# Designing a minibinder against an MSP domain-containing protein

How can a small helical protein hold on to a surface where greasy side chains, exposed backbone and charges lie close together? That was the problem posed by this site on an MSP domain-containing protein from Triticinae. All structures and binding outcomes here were computed, and none came from measurement.

The target sequence: MEVPNLFMQISAYPWELLEFDLLELNFPFEINKKIPCSLQLTNVTDDYVAFDIEMMGILRYCIEPEKRVVPPRSKCNVMVTLQPHERVPHAMVCKDELFILRCAAVSEGLTAEDISEDMLNKKSGKEEADKVTLKVVILPITVD

The starting 64-residue binder: SEIERRIDELVEILGALRAIIAALLREKQRLGGRASPELERAIDEAIEEHRRYSKEYKEVEAQL

The binder laid two helices across target strands and loops bearing hydrophobic M56, I58, L98 and I100, along with charged E54, D130 and K131. Each variant was built from, and compared with, the best design so far, the incumbent.

## 1. Positions 33 and 50

The first variant combined G to W at position 33, a loop site with no steady target contact, and H to Q at position 50, which rested against target M56. The pair was predicted to be deleterious. No reliable binding arrangement emerged, so neither mutation could be singled out.

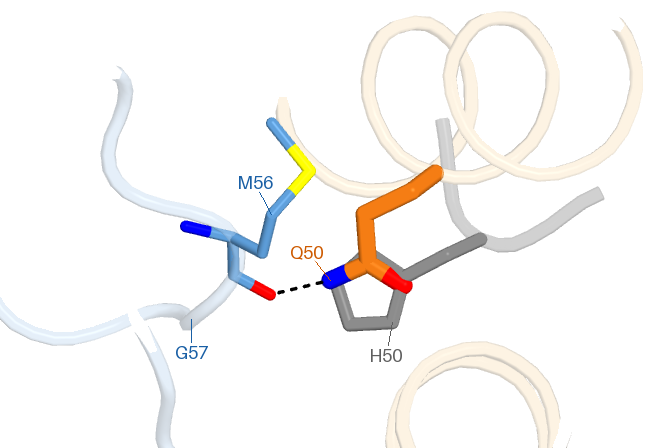
H to Q at position 50 near target M56 and G57, with the old side chain gray, the new one orange and target residues blue. Throughout, dashed lines are the polar contacts of just the one model drawn; only those that persist from model to model count as bonds in the text.

## 2. Position 58

Next came K to F at position 58 in the second helix, where lysine had no lasting partner. This was predicted to be strongly beneficial, and the variant became the incumbent. Phenylalanine packed against target I58 and R60, while binder E61 gained a salt bridge to R60. The ring probably buried nonpolar surface beside an arginine that lysine's charge suited poorly.

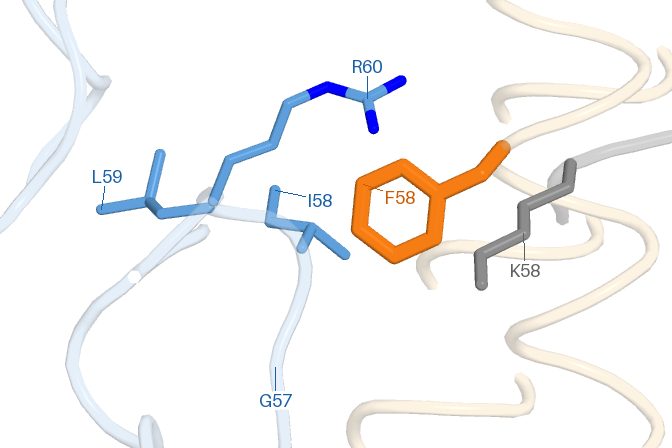
K to F at position 58, with target G57, I58, L59 and R60.

## 3. Positions 40 and 54

E to D at position 40 accompanied S to Q at position 54. The old residues had only grazed target K131 and G57, respectively. Together the mutations were predicted to be beneficial, and both were kept. Aspartate found no steady partner, but glutamine hydrogen-bonded to the backbone of target M55 and G57. Its longer reach plausibly helped, though neither mutation was tested alone.

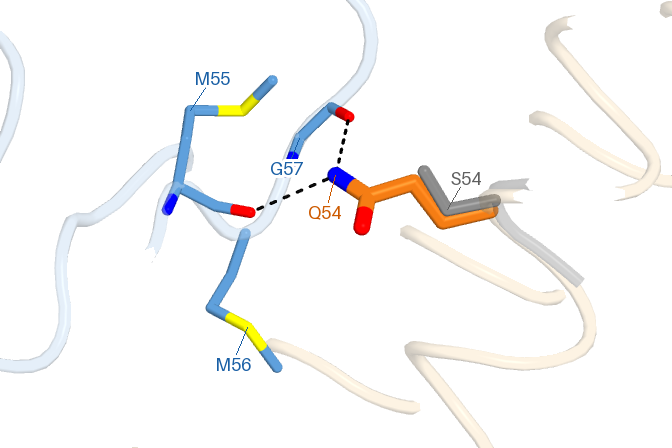
S to Q at position 54, with target M55, M56 and G57.

## 4. Position 57

Y to V at position 57 replaced a ring lying against target I58. The prediction was deleterious, and tyrosine stayed. Valine scarcely reached I58, suggesting that hydrophobicity without sufficient size was not enough.

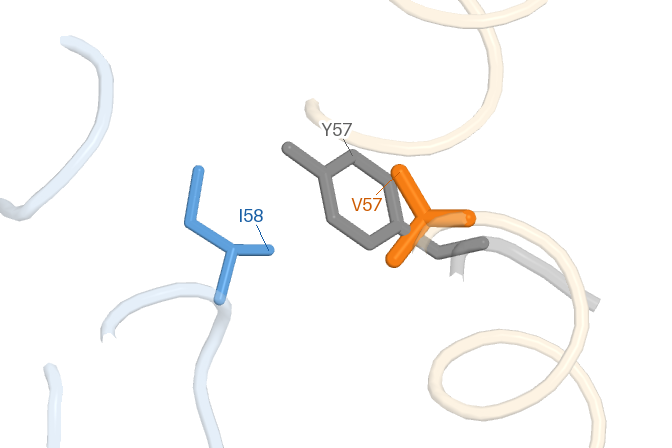
Y to V at position 57, with target I58.

## 5. Position 28

K to Y at position 28, in the first helix, replaced a lysine that no longer held its initial salt bridge to target D130. Predicted to be beneficial, this variant took over as incumbent. Tyrosine packed against target K131, probably favoring lysine's hydrocarbon stem without repelling its charge. Elsewhere, binder R51 gained a salt bridge to target E117, while binder D44 lost one to K131.

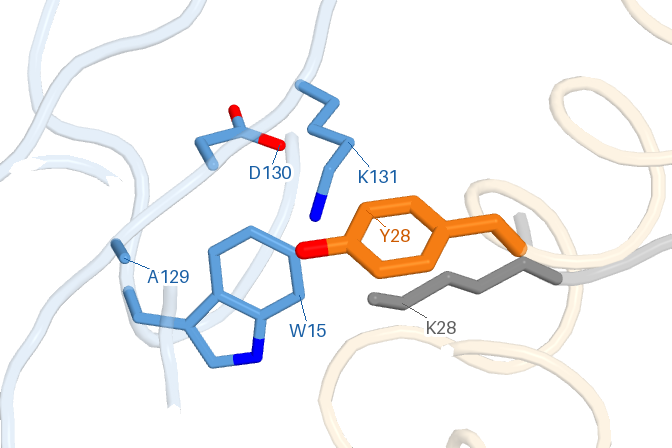
K to Y at position 28, with target W15, A129, D130 and K131.

## 6. Positions 25 and 58

L to A at position 25 came with F to L at position 58. The original leucine had nestled against target I100, K131 and T133, and the phenylalanine against I58 and R60. The combination was predicted to be deleterious and was dropped. Alanine merely brushed K131 and T133, and the new leucine hardly met I58, so lost packing at either site could have been responsible.

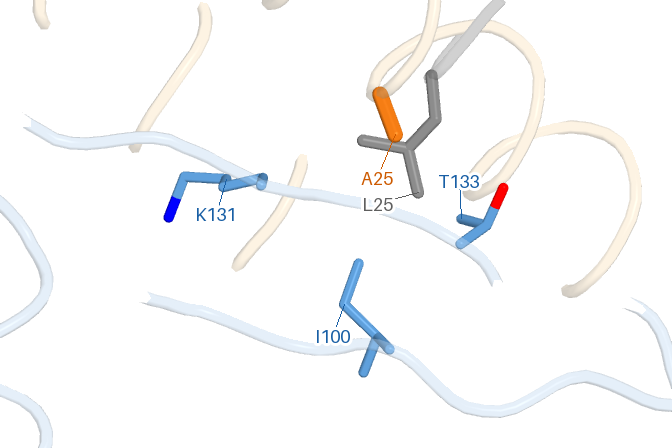
L to A at position 25, with target I100, K131 and T133.

## 7. Positions 19 and 22

A to L at position 19 and A to P at position 22 replaced first-helix alanines that skimmed target D96 and L98, respectively. The incumbent stood, as the pair was predicted to be deleterious. Both new residues packed against those same partners. However, proline may have strained the helix, and leucine may have shielded D96 from water.

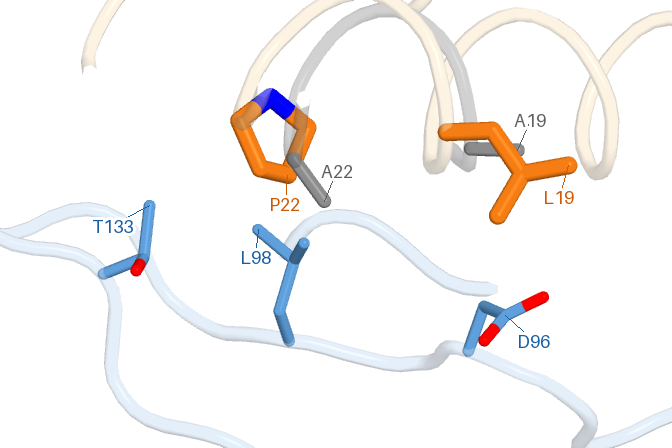
A to P at position 22 and A to L at position 19, with target D96, L98 and T133.

## 8. Position 50

H to L at position 50 changed the residue resting on target M56. This mutation was predicted to be deleterious and was discarded. Leucine still packed against M56, so the local contacts did not explain the result. Farther away, binder V11 lost touch with target I58 and M92.

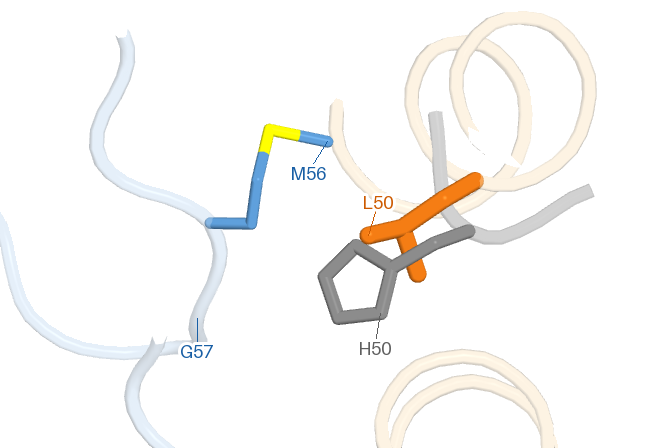
H to L at position 50, with target M56 and G57.

## 9. Position 54

Q to N at position 54 shortened the amide side chain that bonded to the backbone of target M55 and G57. The change was predicted to be neutral, and glutamine remained. Asparagine held only G57, suggesting that the M55 bond was dispensable.

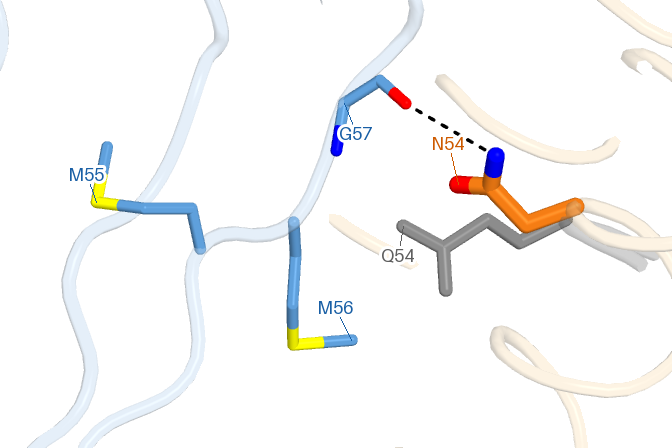
Q to N at position 54, with target M55, M56 and G57.

## 10. Positions 50 and 51

H to N at position 50 was paired with R to Q at position 51. Histidine had touched target M56, while arginine formed salt bridges with target E54 and E117, close to the like-charged R102. A deleterious prediction ruled the pair out. Asparagine kept the M56 packing and bonded to its backbone, and glutamine hydrogen-bonded to E54. These bonds perhaps failed to replace the charge pairing, although losing histidine could also have mattered.

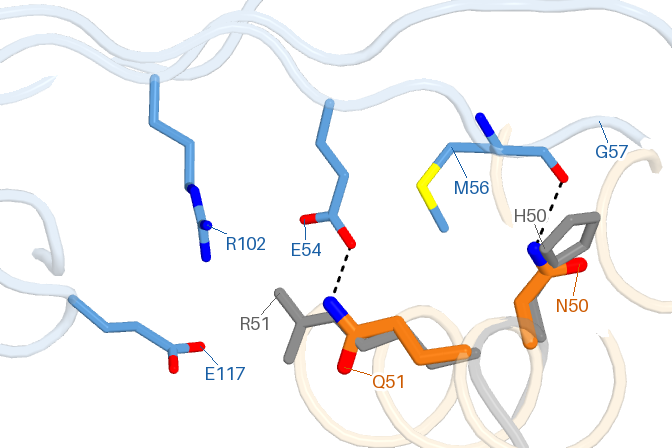
R to Q at position 51 and H to N at position 50, with target E54, M56, G57, R102 and E117.

## 11. Position 47

I to L at position 47 reshaped a second-helix side chain seated against target M56 and I100. It was predicted to be deleterious, so isoleucine stayed. Leucine kept M56 but lost I100. Since the two residues are isomers, the position of the branch probably mattered.

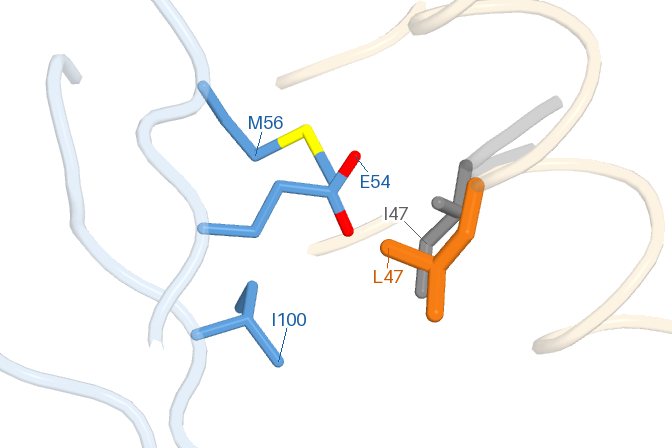
I to L at position 47, with target E54, M56 and I100.

## 12. Position 51

R to K at position 51 altered the partner of target E54 and E117. With the mutation predicted to be neutral, the incumbent was retained. Lysine bridged to E54 alone and no longer approached target R102. A positive charge near E54 apparently sufficed.

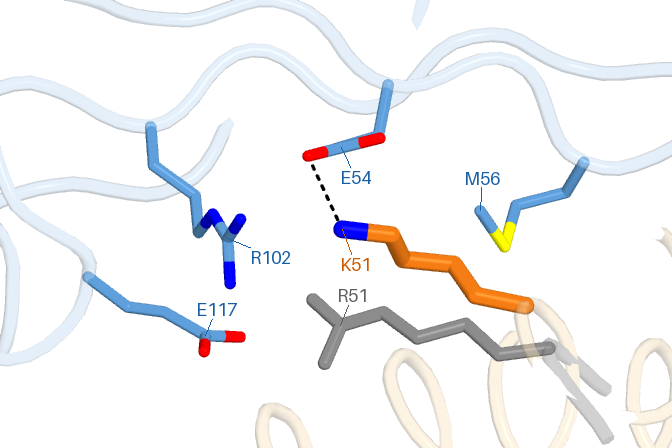
R to K at position 51, with target E54, M56, R102 and E117.

## 13. Position 29

Q to R at position 29 replaced a first-helix residue leaning on target Y13. The predicted effect was neutral, and glutamine was kept. Arginine made no persistent contact, which suggested that the Y13 packing contributed little.

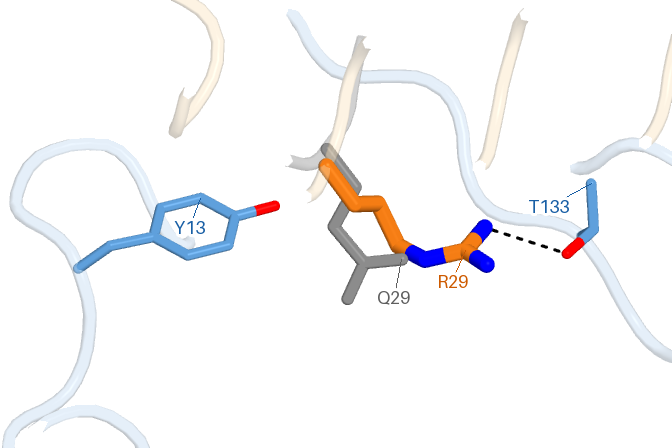
Q to R at position 29, with target Y13 and T133.

## 14. Positions 18 and 22

R to K at position 18 joined A to L at position 22. Arginine had packed against target M56, G57 and D96 and bonded to the backbone of V93 and K95, while alanine grazed L98. The pair was predicted to be neutral and was not adopted. Lysine bonded to the D96 backbone, and both new residues packed against L98, possibly offsetting the lost contacts.

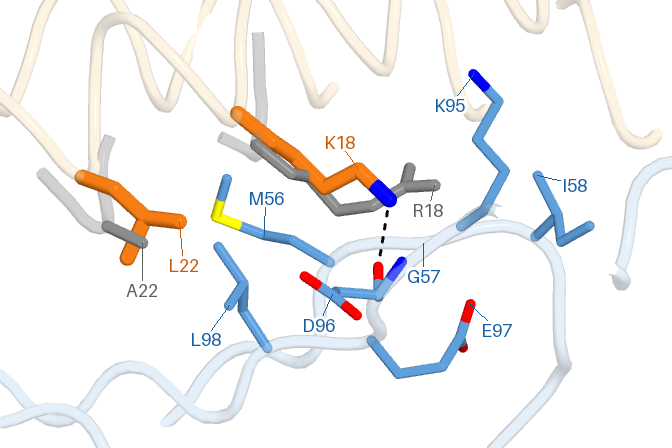
R to K at position 18 and A to L at position 22, with target residues including M56, K95, D96 and L98.

## 15. Positions 22 and 28

A to V at position 22, at the fringe of target L98, came with Y to F at position 28, which lay against target K131. This variant was predicted to be deleterious and was set aside. Valine still only skimmed L98, and phenylalanine had no steady partner. Tyrosine's hydroxyl may have helped seat the ring, but valine, a poorer helix former than alanine, could also have been costly.

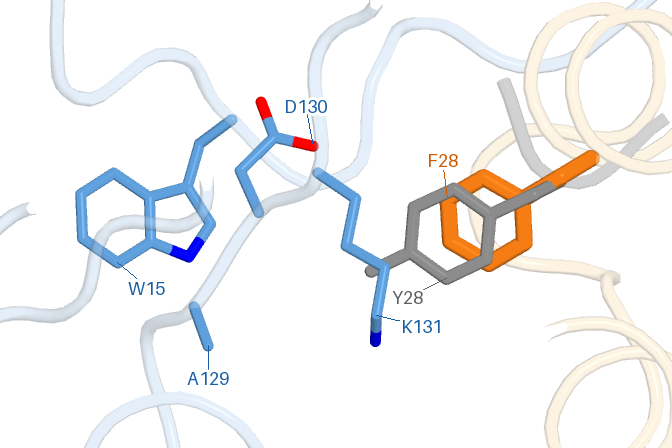
Y to F at position 28, with target W15, A129, D130 and K131.

## 16. Positions 28 and 57

Y to K at position 28 and Y to L at position 57 replaced the rings on target K131 and I58, respectively. The prediction was deleterious, and both tyrosines stayed. The binder shifted, with leucine still against I58 and lysine near the like-charged K131. Repulsion would fit the earlier result at position 28, though leucine's share remained unknown.

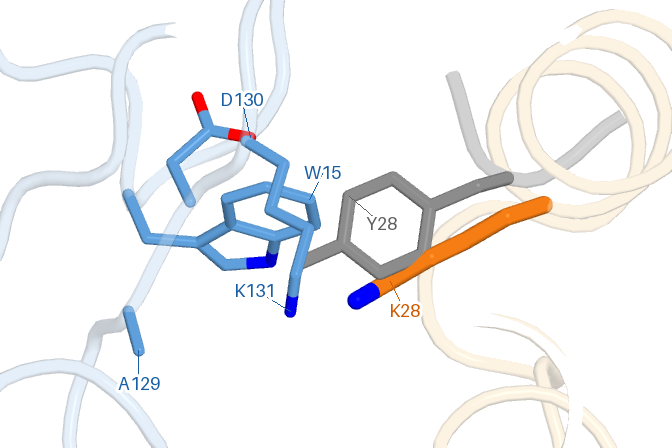
Y to K at position 28, with target W15, A129, D130 and K131.

## 17. Position 11

V to F at position 11 enlarged a first-helix residue touching target I58, M92 and V93. It was predicted to be neutral, leaving valine in place. Phenylalanine kept I58 and V93 but lost M92, so the extra bulk seemed tolerated without adding useful packing.

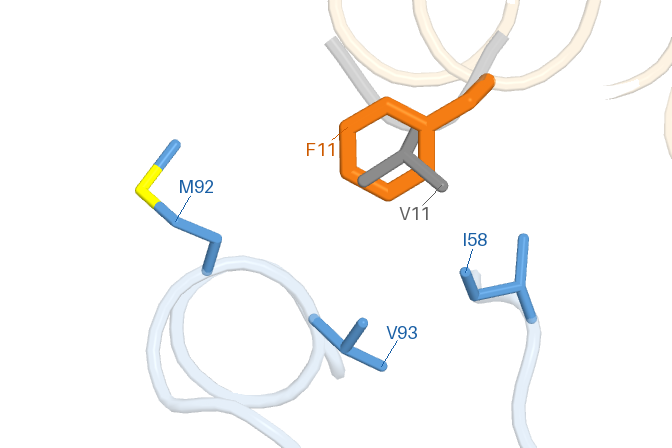
V to F at position 11, with target I58, M92 and V93.

## What the target wanted

The best design came from variant 5. It carried K to Y at position 28, E to D at position 40, S to Q at position 54 and K to F at position 58. Its interface was modelled with confidence, and it was predicted to be a large improvement on the start.

Its sequence: SEIERRIDELVEILGALRAIIAALLREYQRLGGRASPELDRAIDEAIEEHRRYQKEYFEVEAQL

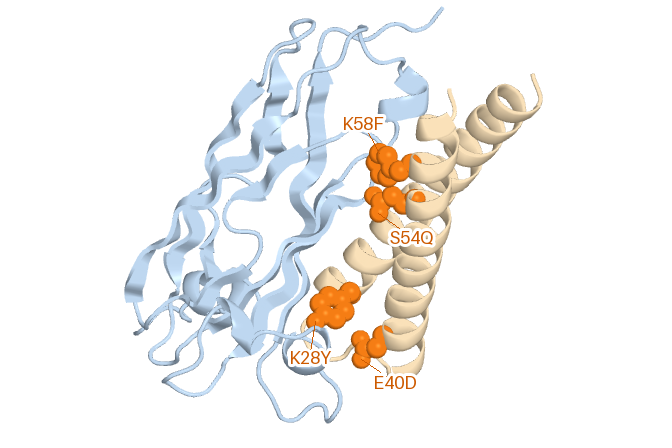
The final complex, with the target pale blue, the binder pale orange and side chains that differ from the start as orange spheres.

The predictions favored aromatic rings at binder positions 57 and 58 against target I58, and tyrosine at position 28 against target K131. In the middle of the interface, they favored binder I47 across target M56 and I100, and binder H50 on M56. Less certainly, they supported leucine at position 25, an amide at position 54 facing exposed target backbone, and a positive charge at position 51 near target E54. Binder positions 11, 18 and 29 tolerated the substitutions tried.

The predictions argued against lysine at positions 28 and 58, a small side chain at position 57, and leucine at position 47 or 50. Proline at position 22 was also suspect, though never tested alone. Overall, they favored side chains shaped to reach the target's nonpolar surface, with polar groups placed where a partner was available.